Reshaping a nanobody interface on a YdhG-like domain

The surface this nanobody covers is a patch of strands and loops, rich in aromatic side chains and bordered by charged ones, on a YdhG-like domain-containing protein from Actinomycetes. Every structure and binding outcome here is computed, with no measurement behind it.

Target: MSEPETTPDTTPDTTTDTTPDAEAPGAPTTVDAYVHGFPDGPRQVLEQVHAALRRAVPGGEEKIRYGMPAIMFADRYGIHFAGWKKHVGLYPVGELDPDLEAEIAPHRAAKDTVQFFYKDPVPYDLIERVARALAARHRA

Starting nanobody: QVQLQESGGGLVQAGGSLRLSCAASGSTVSDAFMTWYRQAPGKQREWVATMIPSGTTFYASSVEGRFTLSRDNAKNTVYLQMNSLKPEDTAVYYCNLDTDDGDYWGQGTQVTVSS

Numbering is sequential along each chain, not an antibody scheme, and all mutations are in the binder. At the start, binder F33, T35, W47 and T50 gather around target Y66. In CDR2, I52 rests on target Y91, and F58 on target M68 and W84. In CDR3, D98 forms salt bridges with target R65 and R76 and hydrogen-bonds to Y66. This design is the first running best.

1. With T to P at position 35 and F to H at position 58, predicted affinity is about the same, and the running best stays. Proline still meets target Y66, while histidine keeps target M68 and W84 and adds Y91. Preserving the old packing probably explains the tolerance.

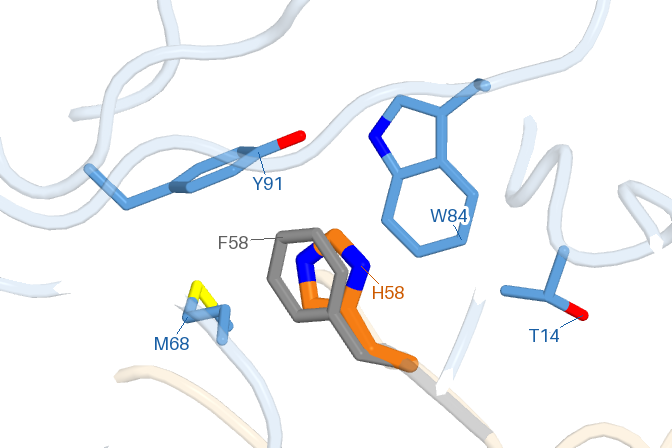
F to H at 58 near target M68, W84 and Y91, with old side chains gray, new ones orange and target residues blue. Only one of the repeated predictions is pictured each time, with dashes for its possible hydrogen bonds; some don't hold up in repeat predictions, and the text doesn't count them.

2. The candidate with P to F at position 53, F to Y at position 58 and D to E at position 100 is predicted to bind worse and is dropped. It has no reliable placement on the target, so its contacts cannot tell us which mutation is responsible.

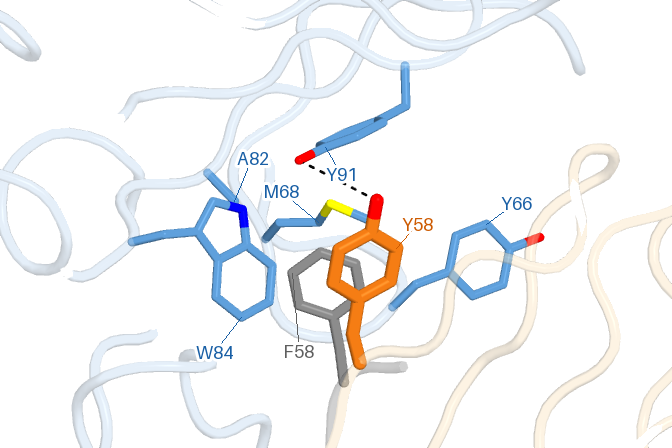
F to Y at 58, with target M68, W84 and Y91.

3. P to Y at position 53 with T to K at position 56 is computed to be favorable, and both enter the running best. Proline only grazed target D112, whereas tyrosine packs against it and P92. Lysine lies on target W84, where threonine had no stable partner. Both larger side chains reach more surface, so either could contribute.

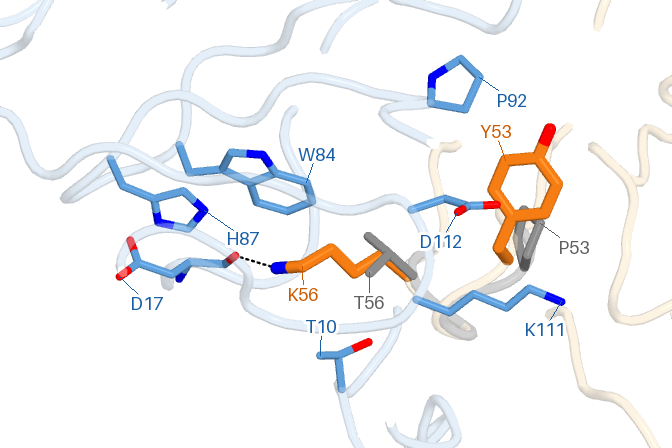
P to Y at 53 and T to K at 56, with target W84, P92 and D112.

4. For T to D at position 35, the predicted effect is strongly negative, and the running best stands. Threonine sat lightly against target Y66, and with aspartate no trustworthy complex emerges. A carboxylate beside that ring would plausibly lose water without finding a compensating charge.

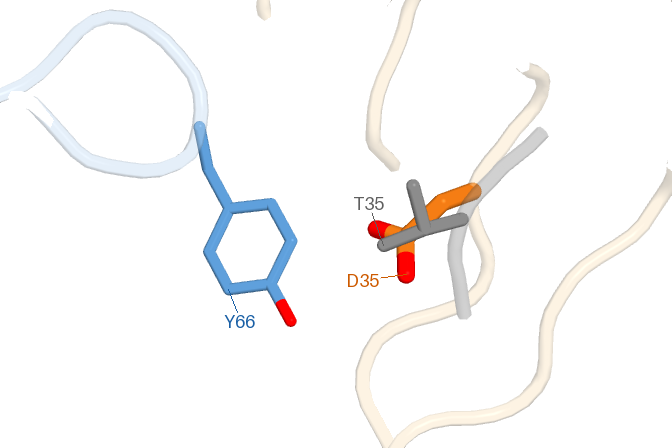
T to D at 35, beside target Y66.

5. F to M at position 58 gives higher predicted affinity and is carried forward. Methionine keeps target M68 and W84 but gives up A82. As the binder shifts, its F33 trades target P92 for M68, and its Y37 packs on target Y66 and hydrogen-bonds to that backbone. A flexible hydrophobic chain may allow better seating than a rigid ring.

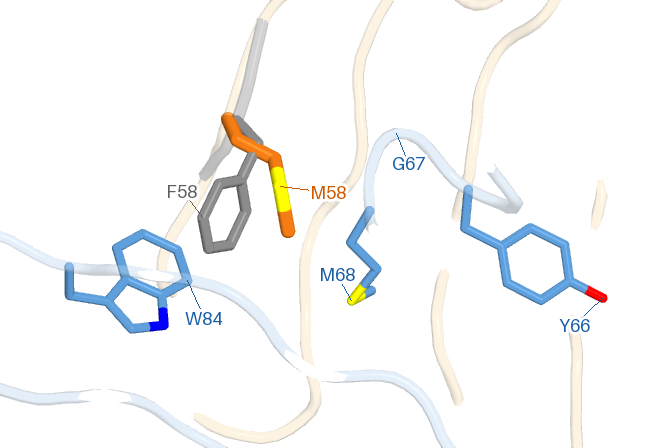
F to M at 58, with target Y66, M68 and W84.

6. With F to K at position 33, the candidate is predicted to bind far worse and is discarded. Phenylalanine nestled among target Y66, M68, H80 and Y91, while the lysine variant cannot be placed with confidence. This largely aromatic hollow seems to suit a ring much better than a charge.

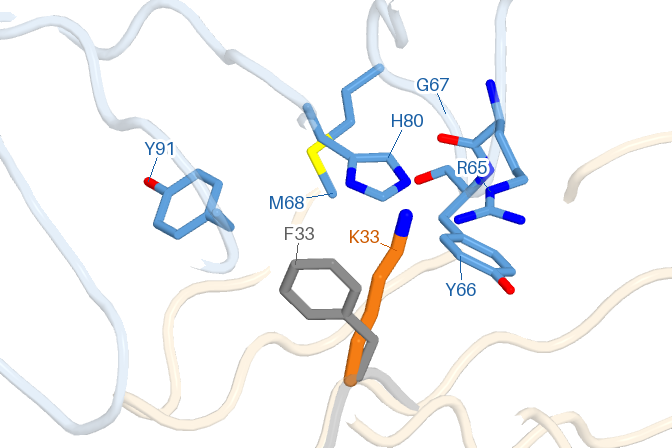
F to K at 33, overlaid on the earlier pose among target Y66, M68, H80 and Y91.

7. G to S at position 102 is computed to be strongly unfavorable, leaving the running best in place. Glycine brushes target R76, and serine merely brushes Y77 as well. However, the binder moves, and its Y37 and T50 lose their hydrogen bonds to the target Y66 backbone. CDR3 may need the backbone freedom of glycine.

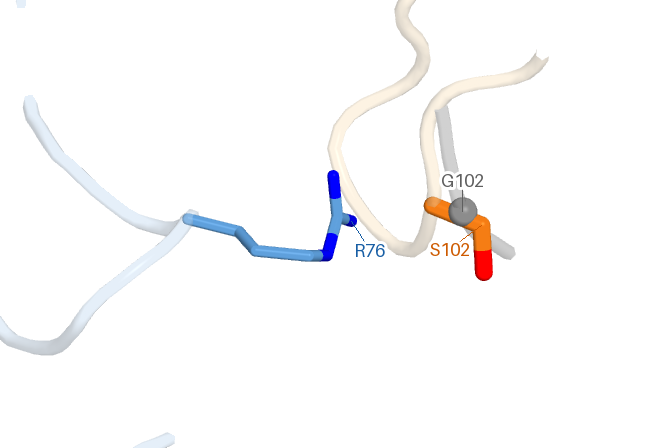
G to S at 102, next to target R76.

8. After T to V at position 35, Y to L at position 53 and K to Y at position 56, predicted affinity is much lower, and none is kept. Valine still meets target Y66, and the new tyrosine covers target W84 and T14. Leucine retains only target D112, losing Y91, P92 and K111. That smaller footprint is a likely cost, though it is not tested alone.

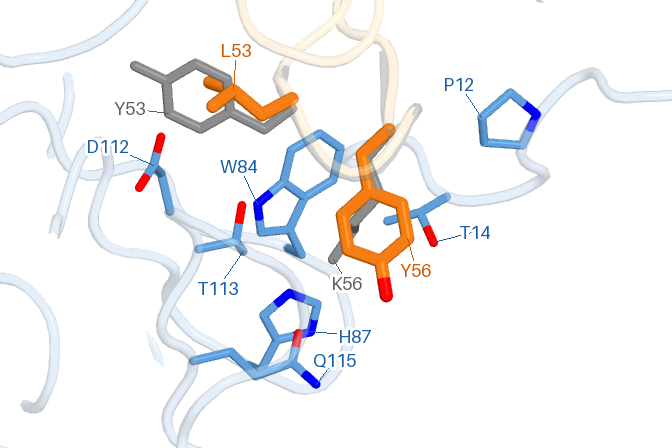
Y to L at 53 and K to Y at 56, with target T14, W84 and D112.

9. T to S at position 57, N to S at position 96 and G to F at position 102 have a strongly negative predicted effect and are set aside. The serines lose faint contacts with target W84 and Y66, respectively, and phenylalanine only skims target R76. Binder F33 also leaves target H80. Losing the glycine may be enough to explain this.

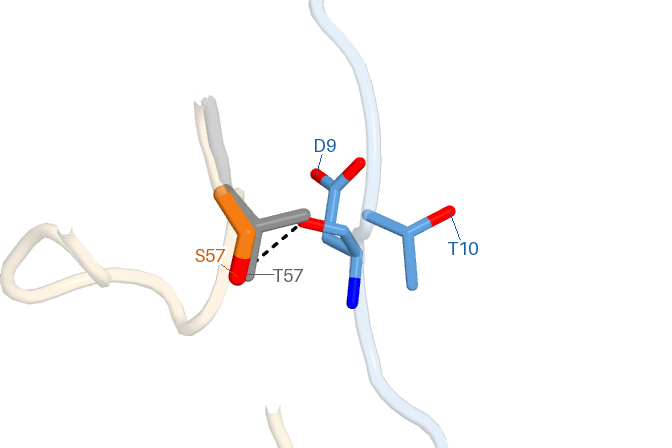
T to S at 57, with target D9 and T10.

10. The candidate carrying Y to D at position 53, K to F at position 56 and G to Y at position 102 is predicted to bind much worse and goes no further. Aspartate hydrogen-bonds to target T113 and the D112 backbone, but sacrifices the tyrosine's broad packing and sits near D112's negative charge. Phenylalanine adds target H87, and Y102 makes a backbone hydrogen bond to target R76. These gains apparently cannot offset repulsion, lost packing or the missing glycine.

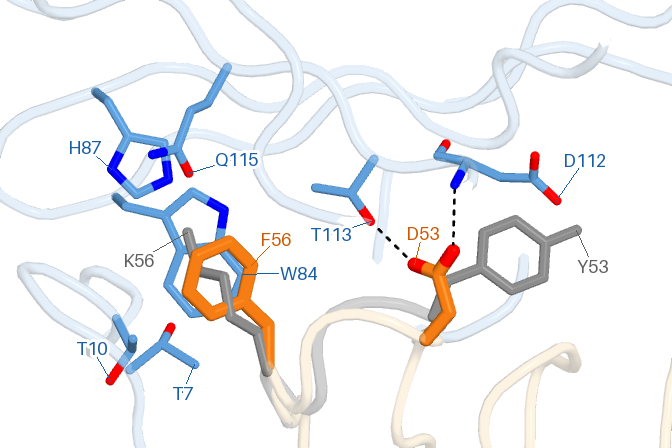
Y to D at 53 and K to F at 56, with target W84, H87, D112 and T113.

11. M to K at position 58 with D to T at position 101 leaves predicted affinity essentially level, so the running best remains. Lysine keeps target W84 and exchanges M68 for G67, its hydrocarbon stem perhaps standing in for methionine. Position 101 stays marginal, brushing target Y77 instead of R76.

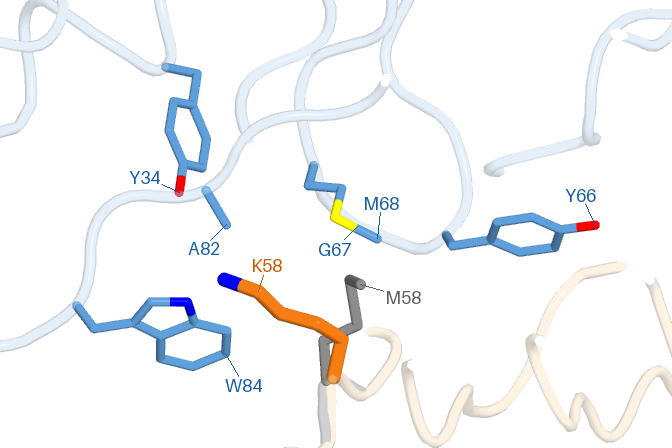
M to K at 58, with target G67, M68 and W84.

12. Y to P at position 53, K to I at position 56 and M to R at position 58 are computed to be unfavorable and are not retained. Isoleucine packs on target W84 and Y91, and arginine hydrogen-bonds to the target G67 backbone but leaves M68. Proline touches only target D112, again suggesting that the tyrosine's reach matters.

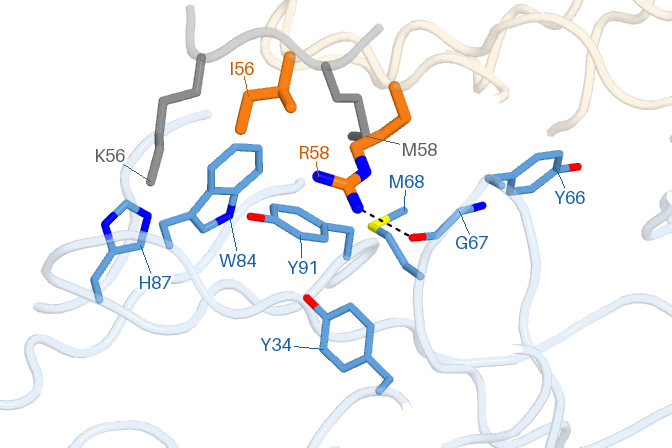
K to I at 56 and M to R at 58, with target G67, M68, W84 and Y91.

13. With K to T at position 56 alone, predicted affinity is far lower, so lysine stays. Both residues touch target W84, but binder Y37 and T50 lose their bonds to the target Y66 backbone. Lysine's long, positively charged chain may lie better across the tryptophan ring, although the contacts do not establish this.

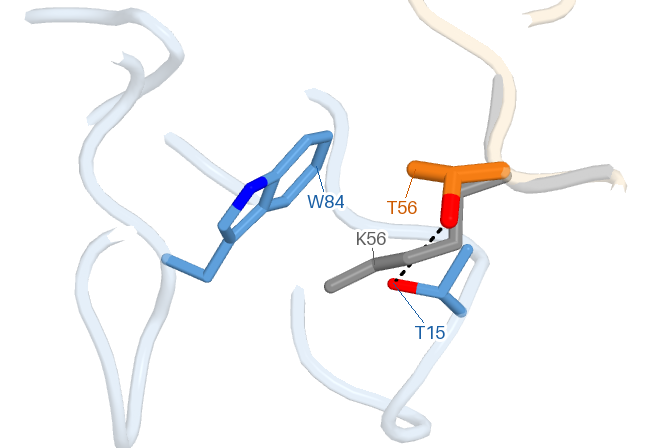
K to T at 56, with target T15 and W84.

14. For D to E at position 31 and F to Y at position 33, the predicted effect is sharply negative, and neither is adopted. Glutamate loses the aspartate's contact with target K111. Tyrosine keeps target Y66 but loses M68, H80 and Y91. The hollow may not accommodate a hydroxyl, though the paired mutation leaves this uncertain.

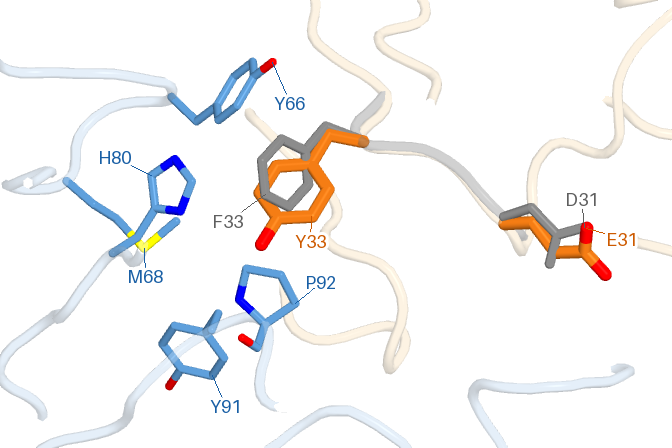
D to E at 31 and F to Y at 33, with target Y66, M68, H80 and Y91.

15. With D to P at position 31, T to R at position 57 and D to L at position 100, the candidate is predicted to bind better and becomes the running best. Proline gives up target K111, while R57 forms a backbone-to-backbone hydrogen bond with target T19. Leucine removes a salt bridge to K111 but also a like-charge approach to target D112, and its backbone bonds to target Y77 instead of R76. Binder A32 and F33 gain target P92, and M58 gains target P20. Credit cannot be divided, but the Y37 and T50 bonds to target Y66 vanish here too, so they appear dispensable.

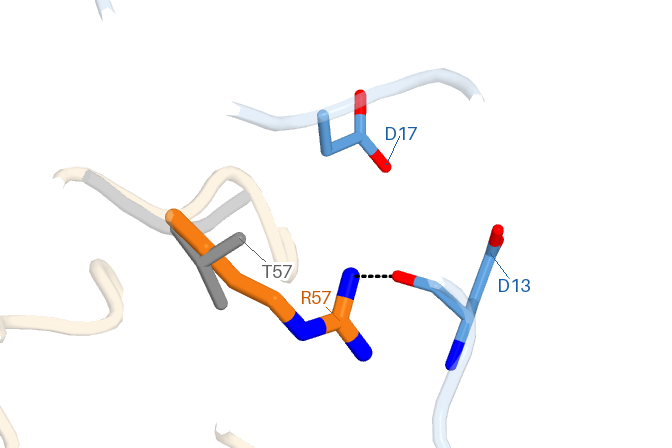
T to R at 57, with target D13 and D17.

16. K to Y at position 56 with R to Y at position 57 is computed to be roughly neutral, and the running best holds. Y56 keeps target W84, adds H87 and hydrogen-bonds to target Q115. Y57 loses the bond to target T19, and binder Y53 leaves target K111 and D112. Gains and losses seem to cancel.

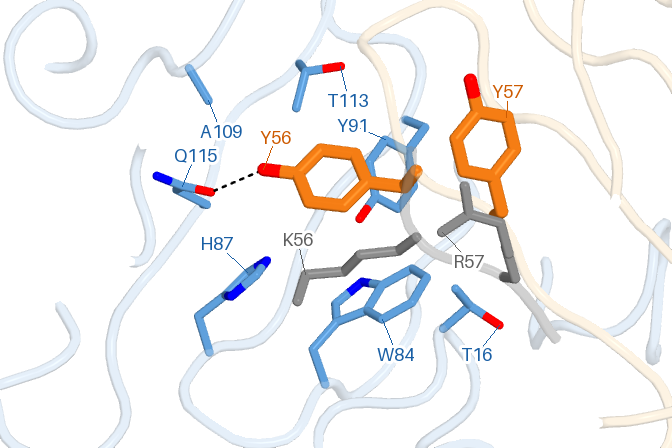
K to Y at 56 and R to Y at 57, with target W84, H87 and Q115.

The overall best is candidate 15, which carries P31, Y53, K56, R57, M58 and L100. It has a confidently modelled interface and is predicted to bind far better than the start.

Final nanobody: QVQLQESGGGLVQAGGSLRLSCAASGSTVSPAFMTWYRQAPGKQREWVATMIYSGKRMYASSVEGRFTLSRDNAKNTVYLQMNSLKPEDTAVYYCNLDTLDGDYWGQGTQVTVSS

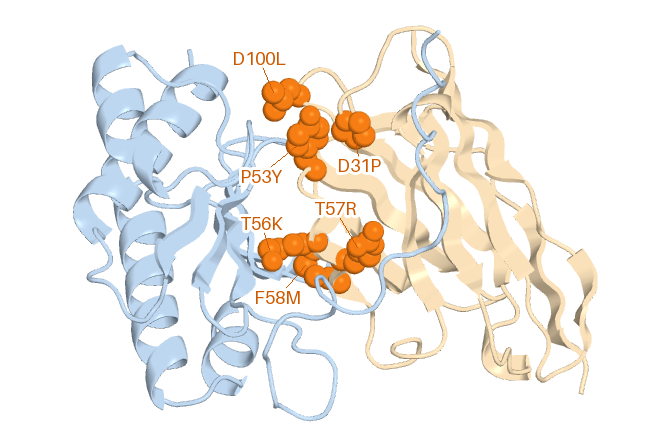
The final complex, with the target pale blue, the binder pale orange and side chains that differ from the start as orange spheres.

The predictions favor a binder that surrounds target Y66 with F33, W47, T50 and a small uncharged residue at 35, while D98 pairs with target R65 and R76. Position 33 does best as phenylalanine, filling the hollow by target M68, H80 and Y91. In CDR2, they favor tyrosine at 53 against target K111 and D112, lysine at 56 on target W84, and flexible methionine at 58 on target M68 and W84. P31, R57 and L100 are supported only as a set, with the latter two bonding to the target through their backbones.

The predictions argue against lysine at 33, aspartate at 35, threonine at 56 and replacing glycine at 102. Less certainly, they discourage tyrosine at 33, smaller side chains at 53 and acidic groups near target D112.